# Fitting a minibinder to a Bacillus DUF4825 protein

The surface this binder covers combines an exposed strand edge with neighbouring helices rich in aliphatic and aromatic side chains. It belongs to a DUF4825 domain-containing protein from Bacillus. The 66-residue minibinder pairs its second strand with that edge and rests two helices on the surface alongside.

Target sequence: MNDRNGKALDVTYGVKENAGYTEEQFDAFWFDQKDTIEKTYLYNAIALFILVDNVEQVTLNMSSKDEPSVTFKRKQLEKELPHPFKKYKDDTAFWQKELVDGVVKSKKKRQDVYKAFPMQK

Starting binder: SKEIYIPPDAPDPYEGLSPEEKIKKLKDKVKNAVSLEAAIAAVLIAQSILGIKPKGTLIRVTIIDL

In silico complex, binder last:
Amino acid sequence: MNDRNGKALDVTYGVKENAGYTEEQFDAFWFDQKDTIEKTYLYNAIALFILVDNVEQVTLNMSSKDEPSVTFKRKQLEKELPHPFKKYKDDTAFWQKELVDGVVKSKKKRQDVYKAFPMQK
Amino acid sequence: SKEIYIPPDAPDPYEGLSPEEKIKKLKDKVKNAVSLEAAIAAVLIAQSILGIKPKGTLIRVTIIDL
Repeated sequence: MNDRNGKALDVTYGVKENAGYTEEQFDAFWFDQKDTIEKTYLYNAIALFILVDNVEQVTLNMSSKDEPSVTFKRKQLEKELPHPFKKYKDDTAFWQKELVDGVVKSKKKRQDVYKAFPMQK
Repeated sequence: SKEIYIPPDAPDPYEGLSPEEKIKKLKDKVKNAVSLEAAIAAVLIAQSILGIKPKGTLIRVTIIDL
């Protein structure tokens, strides 16, 4: 019973201290005005939900600049997608075309998802 | 929790795979039971599918029982 209890995942991104890579270089990559954070956060959450059926919540956050953070909830996020998680899971070509290209890389569809899950800054 | 550091010049270990091959690899690495190792692998492969190669980035994953 308890091994099927819901799980939450936290995924945190940050600069490694004393590694010779500066916070400015880290920020130039992640805060690149090409929605790198937004694409990464959303797709990681969707992929985890599709593949692990007892993950109920994914929080993604970054410890730099305005510390953007978002929490996705499984049932609510599935409702924002054009197809159920199982459809993507069962069809790899459909996953690439309709999820990666059609949702995550689509600025309009991605913005609609983030309206339902506002990023905290 | 478990951390992984991606150096600025780290190669993408999934480079050379087609997008569909990367998705199949992602499915193979993540088999219904969540573990820290599987979650980290999923994050790395998912980022490779997007063509996002984090530079100089520490990634930490924590699993929380609800």

The structures and outcomes described here are a model's predictions, plausible but untested by experiment. Each round is compared with the reference, the best design so far, and only changes that improve on it carry forward.

## Along the binder's helices

Q: Binder Glu20, in the first helix, rests against target Thr92. What does serine in place of Glu20 do?

A: The change is predicted to be harmless. Serine only grazes Thr92, suggesting that this contact contributes little.

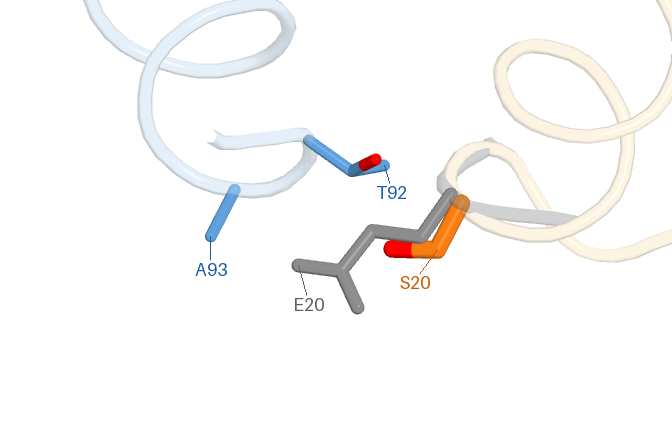
Serine in place of Glu20 near target Thr92 and Ala93, with the old side chain gray, the new one orange and target residues blue. Here and below, any dashes link polar atoms that lie close in one sampled model; the description keeps to bonds found in a majority of the models.

Q: In the second helix, binder Gln47 hydrogen-bonds to target Tyr13 and touches Thr40. How does aspartate in place of Gln47 fare?

A: It is predicted to be harmful. Aspartate trades both contacts for a hydrogen bond to target Asn44, and is probably too short to do glutamine's job.

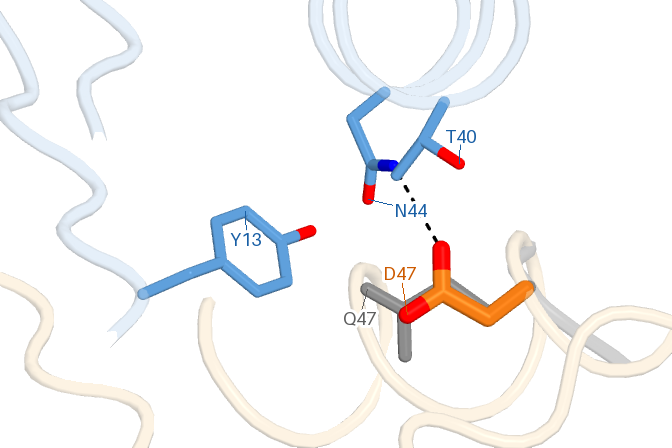
Aspartate in place of Gln47, with target Tyr13, Thr40 and Asn44.

Q: What about methionine in place of Leu26, phenylalanine in place of Lys55 and lysine in place of Ile64? On the target, the leucine touches Leu51 and Trp95, the original lysine Tyr21 and Phe29, and the isoleucine Ala8.

A: Together they are predicted to be harmless. Methionine adds target Ala47, phenylalanine merely brushes Tyr21, and lysine keeps only the backbone bond to Ala8. Gains and losses may cancel.

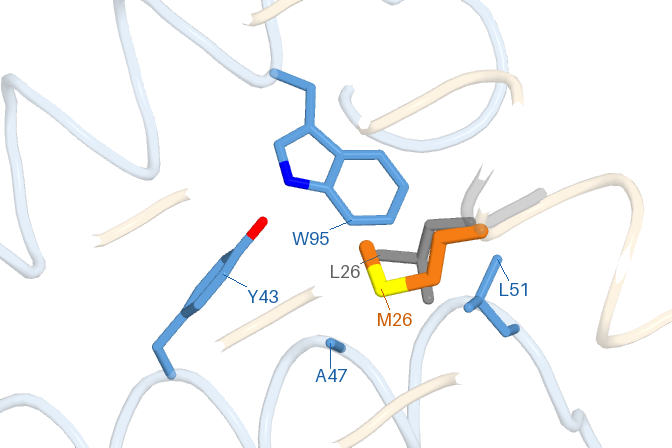
Methionine in place of Leu26, with target Ala47, Leu51 and Trp95.

## The helices and the paired strand

Q: Binder Gln47 bonds to target Tyr13, Arg60 pairs with target Thr12, and Asp65 forms a salt bridge with target Lys7. What follows from histidine in place of Gln47, glutamate in place of Arg60 and serine in place of Asp65?

A: This round is predicted to be harmful. The Tyr13 bond and backbone pairing survive, but histidine loses target Thr40 and the salt bridge becomes a hydrogen bond. Either loss could matter.

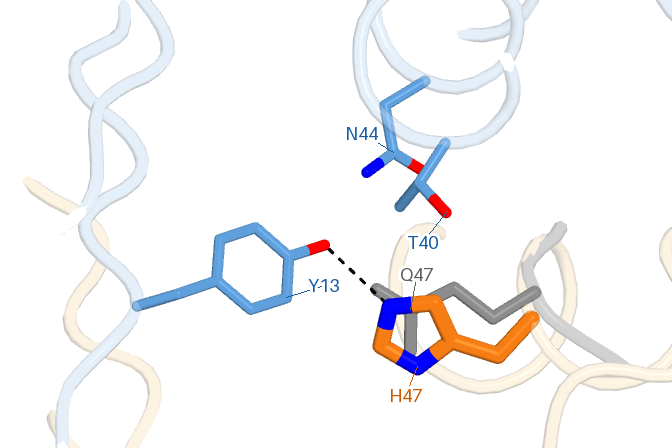
Histidine in place of Gln47, with target Tyr13, Thr40 and Asn44.

Q: Binder Ala39 grazes target Leu9 and Leu48, Val43 touches target Val11 and Asn44, and Asp65 holds its salt bridge. What happens with isoleucine in place of both Ala39 and Val43, plus proline in place of Asp65?

A: The combination is predicted to be helpful and becomes the reference. Ile39 settles against target Leu9, and Ile43 adds target Leu48. Fuller hydrophobic packing may outweigh the lost salt bridge, though this round cannot divide the credit.

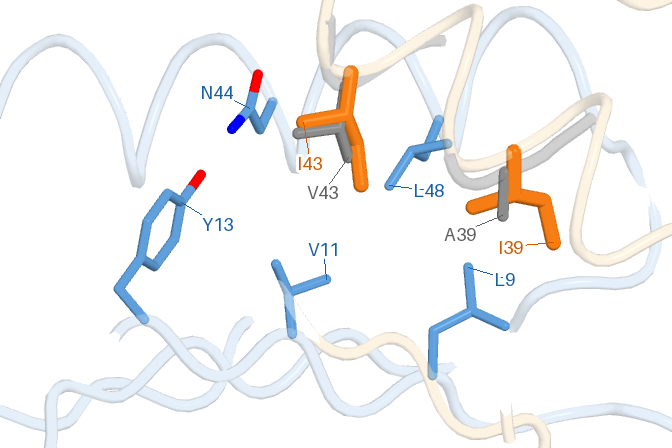
Isoleucine in place of Ala39 and Val43, with target Leu9, Val11, Asn44 and Leu48.

Q: Binder Ile23 lies against target Thr92, Trp95 and Gln96, while binder Thr62 and Ile64 pair with target Asp10 and Ala8. How about serine in place of Ile23, glycine in place of Thr62 and valine in place of Ile64?

A: These are predicted to be very harmful. The backbone bonds remain, but serine gives up nearly all the packing, and binder Lys27 loses target Leu51 and Lys89. The first helix probably loses an anchor, and glycine may loosen the strand.

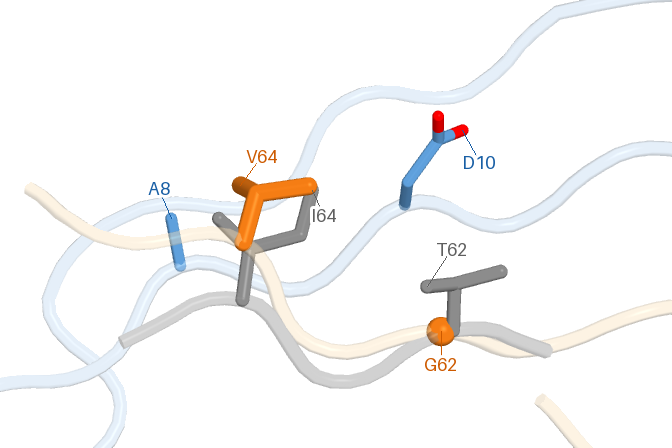
Valine in place of Ile64 and glycine in place of Thr62, with target Ala8 and Asp10.

## The target's helical face

Q: Binder Leu26 sits against target Leu51 and Trp95. What does phenylalanine in place of Leu26 bring?

A: The swap is predicted to be harmful. The ring keeps both partners and adds target Ala47, so the contacts alone don't explain the result.

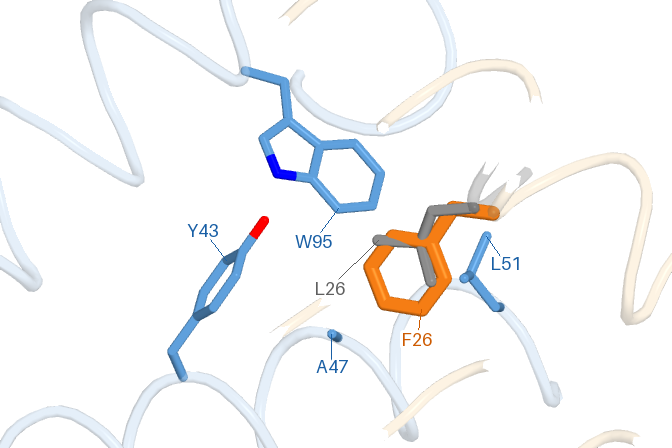
Phenylalanine in place of Leu26, with target Ala47, Leu51 and Trp95.

Q: And phenylalanine in place of Leu50, a second-helix residue touching target Lys39, Tyr43 and Val104?

A: This too is predicted to be harmful. The ring gains target Val100 and Lys105 but leaves Lys39, and the binder's first helix sheds contacts. The extra bulk may shift the binder.

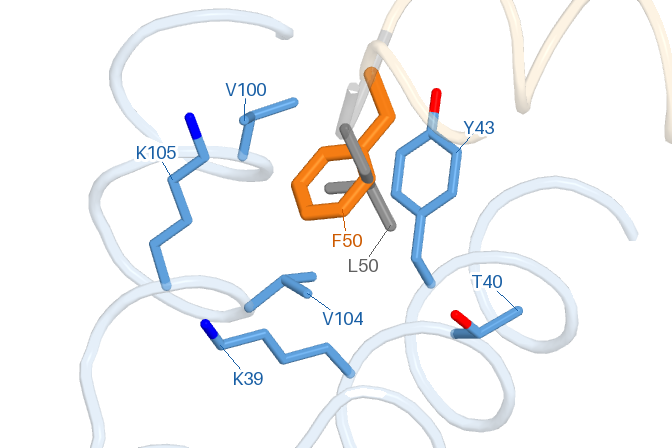
Phenylalanine in place of Leu50, with target Lys39, Tyr43, Val100, Val104 and Lys105.

Q: Binder Val34 touches target Val52, Ile39 meets target Leu9, and Pro65 skims target Gly6 and Lys7. What comes of threonine in place of Val34, alanine in place of Ile39 and aspartate in place of Pro65?

A: The set is predicted to be harmful. Threonine finds no lasting partner, alanine only brushes the target, and aspartate does not recover its salt bridge. Lost hydrophobic contact is a likely cause.

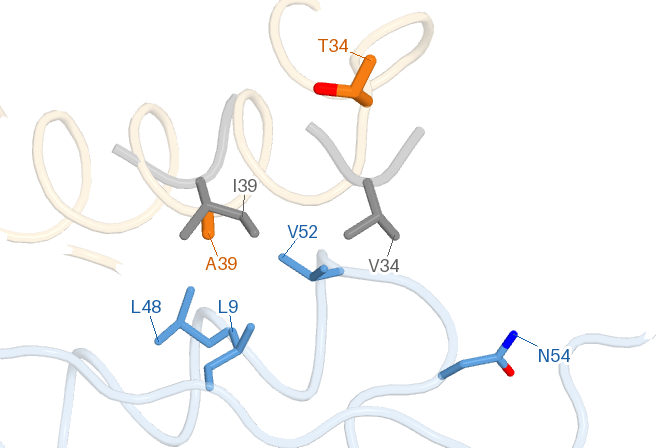
Alanine in place of Ile39 and threonine in place of Val34, with target Leu9, Leu48 and Val52.

Q: Binder Lys27 lies along target Leu51, Lys89 and Trp95, hydrogen-bonding to Thr92 and the Lys89 backbone. Does arginine in place of Lys27 matter?

A: Arginine is predicted to be harmless. It keeps Leu51 and both hydrogen bonds, which apparently suffice.

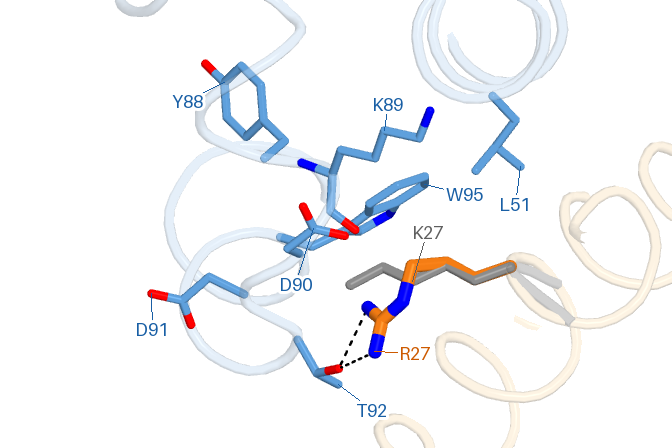
Arginine in place of Lys27, with target Leu51, Lys89, Thr92 and Trp95.

## The loops and the second helix

Q: Binder Glu20 touches target Thr92, Pro54 rests on target Trp30, and Leu66 covers target Gly6 through Ala8. What about glutamine in place of Glu20, phenylalanine in place of Pro54 and tyrosine in place of Leu66?

A: The trio is predicted to be harmful. Each gains partners, with phenylalanine reaching target Tyr13, but binder Gln47 loses its bond to that tyrosine. The new ring may disturb this polar contact.

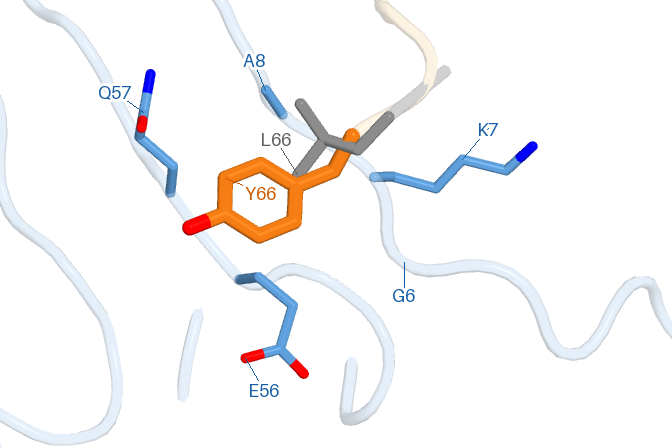
Tyrosine in place of Leu66, with target Gly6, Lys7, Glu56 and Gln57.

Q: Binder Ile39 leans on target Leu9. What does alanine in place of Ile39 do alone?

A: By itself, it is predicted to be harmful. Alanine scarcely reaches target Leu9 and Leu48, which suggests that isoleucine's packing contributes to the earlier gain.

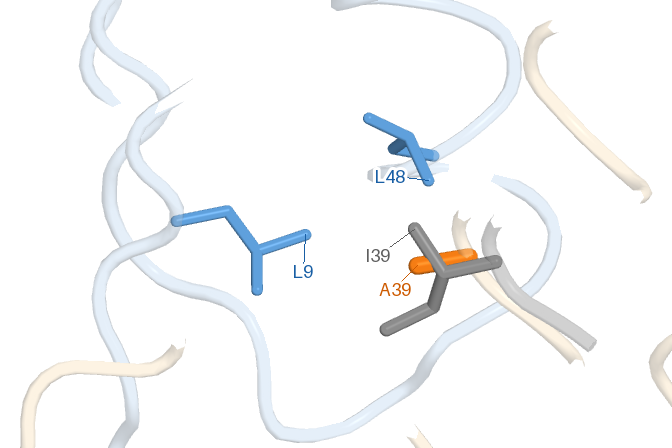
Alanine in place of Ile39, with target Leu9 and Leu48.

Q: One turn along, binder Ile43 meets target Val11, Asn44 and Leu48. How does lysine in place of Ile43 fare?

A: Lysine is predicted to be severely harmful. It hydrogen-bonds to target Tyr13 and Asn44 but leaves Leu48, while binder Gln47 loses target Tyr13 and Thr40. Burying a charge here is probably costly.

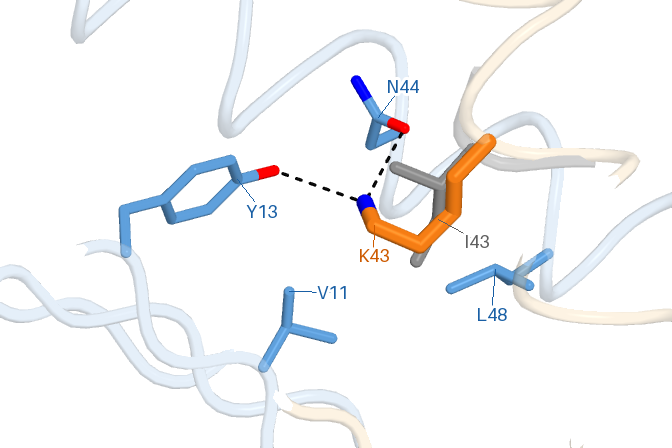
Lysine in place of Ile43, with target Val11, Tyr13, Asn44 and Leu48.

Q: Binder Ile52 touches target Phe29 and Thr36, Pro54 meets target Trp30, and Gly56 skims the target around Val15. What happens with leucine in place of both Ile52 and Gly56, plus glutamate in place of Pro54?

A: The changes are predicted to be harmful. Leu52 only grazes target Phe29, and the other two make no stable contact. The loop seems to lose its fit against the aromatic patch.

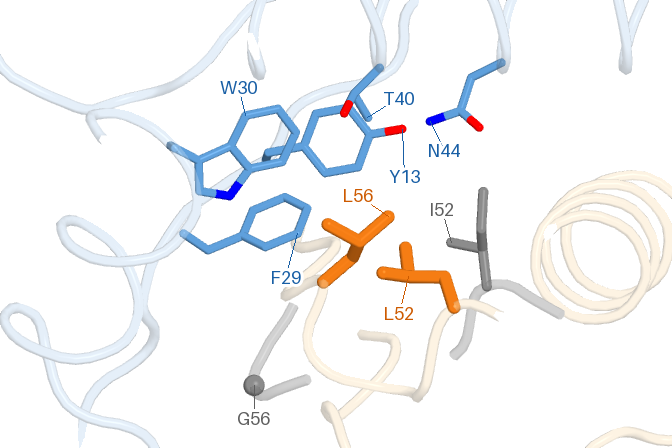
Leucine in place of Gly56 and Ile52 near target Tyr13, Phe29 and Trp30, with the old binder laid onto the new pose.

## Around the first helix and the strand edge

Q: Binder Val34, in the loop between the helices, touches target Val52. What about phenylalanine in place of Val34?

A: It is predicted to be harmless. The ring keeps Val52 and adds target Lys7, so there appears to be spare room.

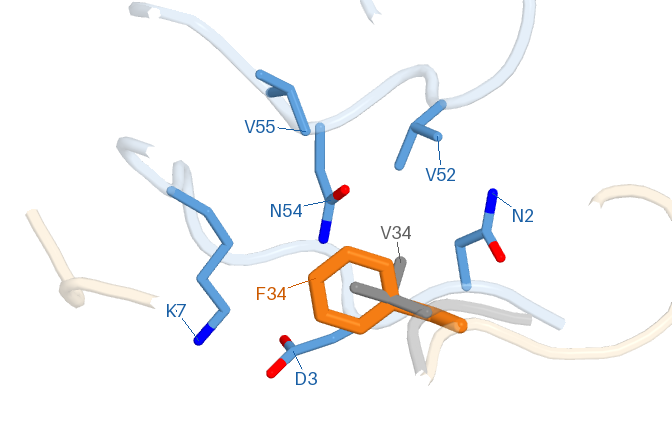
Phenylalanine in place of Val34, with target Lys7 and Val52.

Q: Binder Leu26 still touches target Leu51 and Trp95. What does methionine in place of Leu26 do alone?

A: This change is predicted to be helpful, and it joins the reference. The partners stay the same, so contacts don't explain the gain. Flexible methionine may fit better than leucine or phenylalanine, a benefit perhaps masked earlier by the accompanying changes.

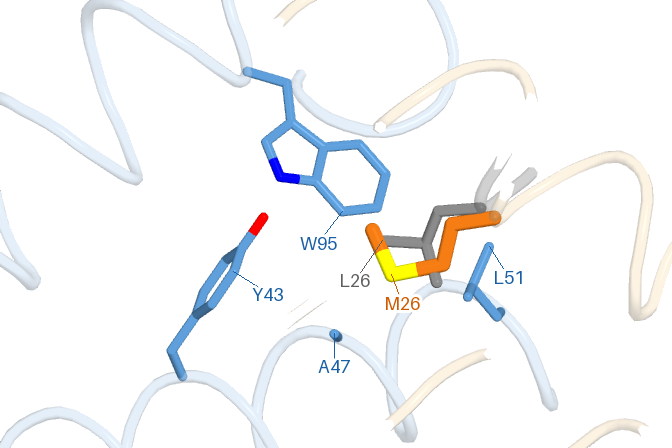
Methionine in place of Leu26, with target Tyr43, Ala47, Leu51 and Trp95.

Q: Binder Ser18 has no regular partner, Ile63 touches target Lys7 and Leu9, and Ile64 meets target Ala8. How about threonine in place of Ser18, glutamate in place of Ile63 and lysine in place of Ile64?

A: As a group, they are predicted to be harmless. Glutamate adds a salt bridge to target Lys7, perhaps offsetting the packing that lysine loses on Ala8.

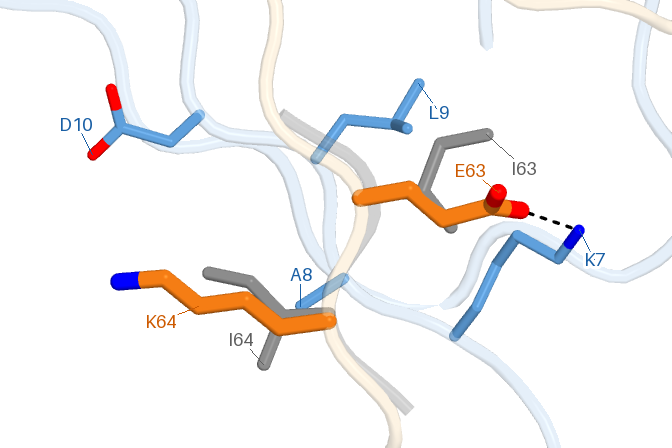
Glutamate in place of Ile63 and lysine in place of Ile64, with target Lys7 through Asp10.

## The whole interface

The best design carries Met26, Ile39, Ile43 and Pro65. It is predicted to be far better than the start, with a confidently modelled interface.

Final binder: SKEIYIPPDAPDPYEGLSPEEKIKKMKDKVKNAVSLEAIIAAILIAQSILGIKPKGTLIRVTIIPL

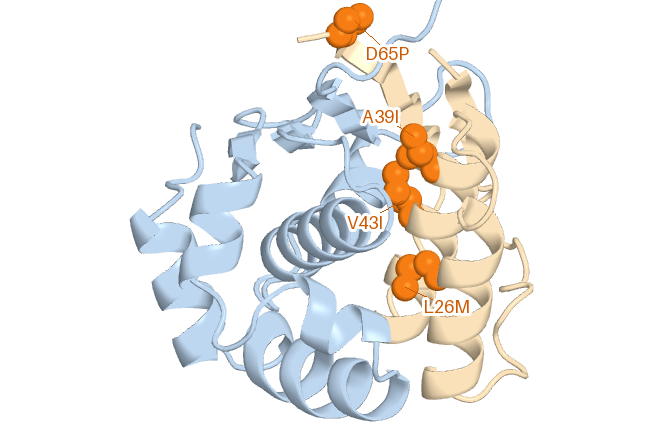
The final complex, with the target pale blue, the binder pale orange and the changed side chains as orange spheres.

The predictions favor a binder strand whose positions 58, 60, 62 and 64 pair with the target's backbone, with some freedom in the side chains at 63 and 64. Beside it, they favor isoleucine at binder positions 39 and 43, covering target Leu9, Val11 and Leu48, and glutamine at 47, reaching target Tyr13 and Thr40.

Against target Leu51, Thr92 and Trp95, the preferred binder has methionine at 26, a long basic side chain at 27 and probably isoleucine at 23. Leucine suits binder position 50, and Ile52 and Pro54 appear worth keeping over the target's aromatic patch.

The predictions argue against alanine at 39, lysine at 43, aspartate at 47 and phenylalanine at 26 or 50. Overall, they favor hydrophobic side chains that fill the available space without displacing their neighbours.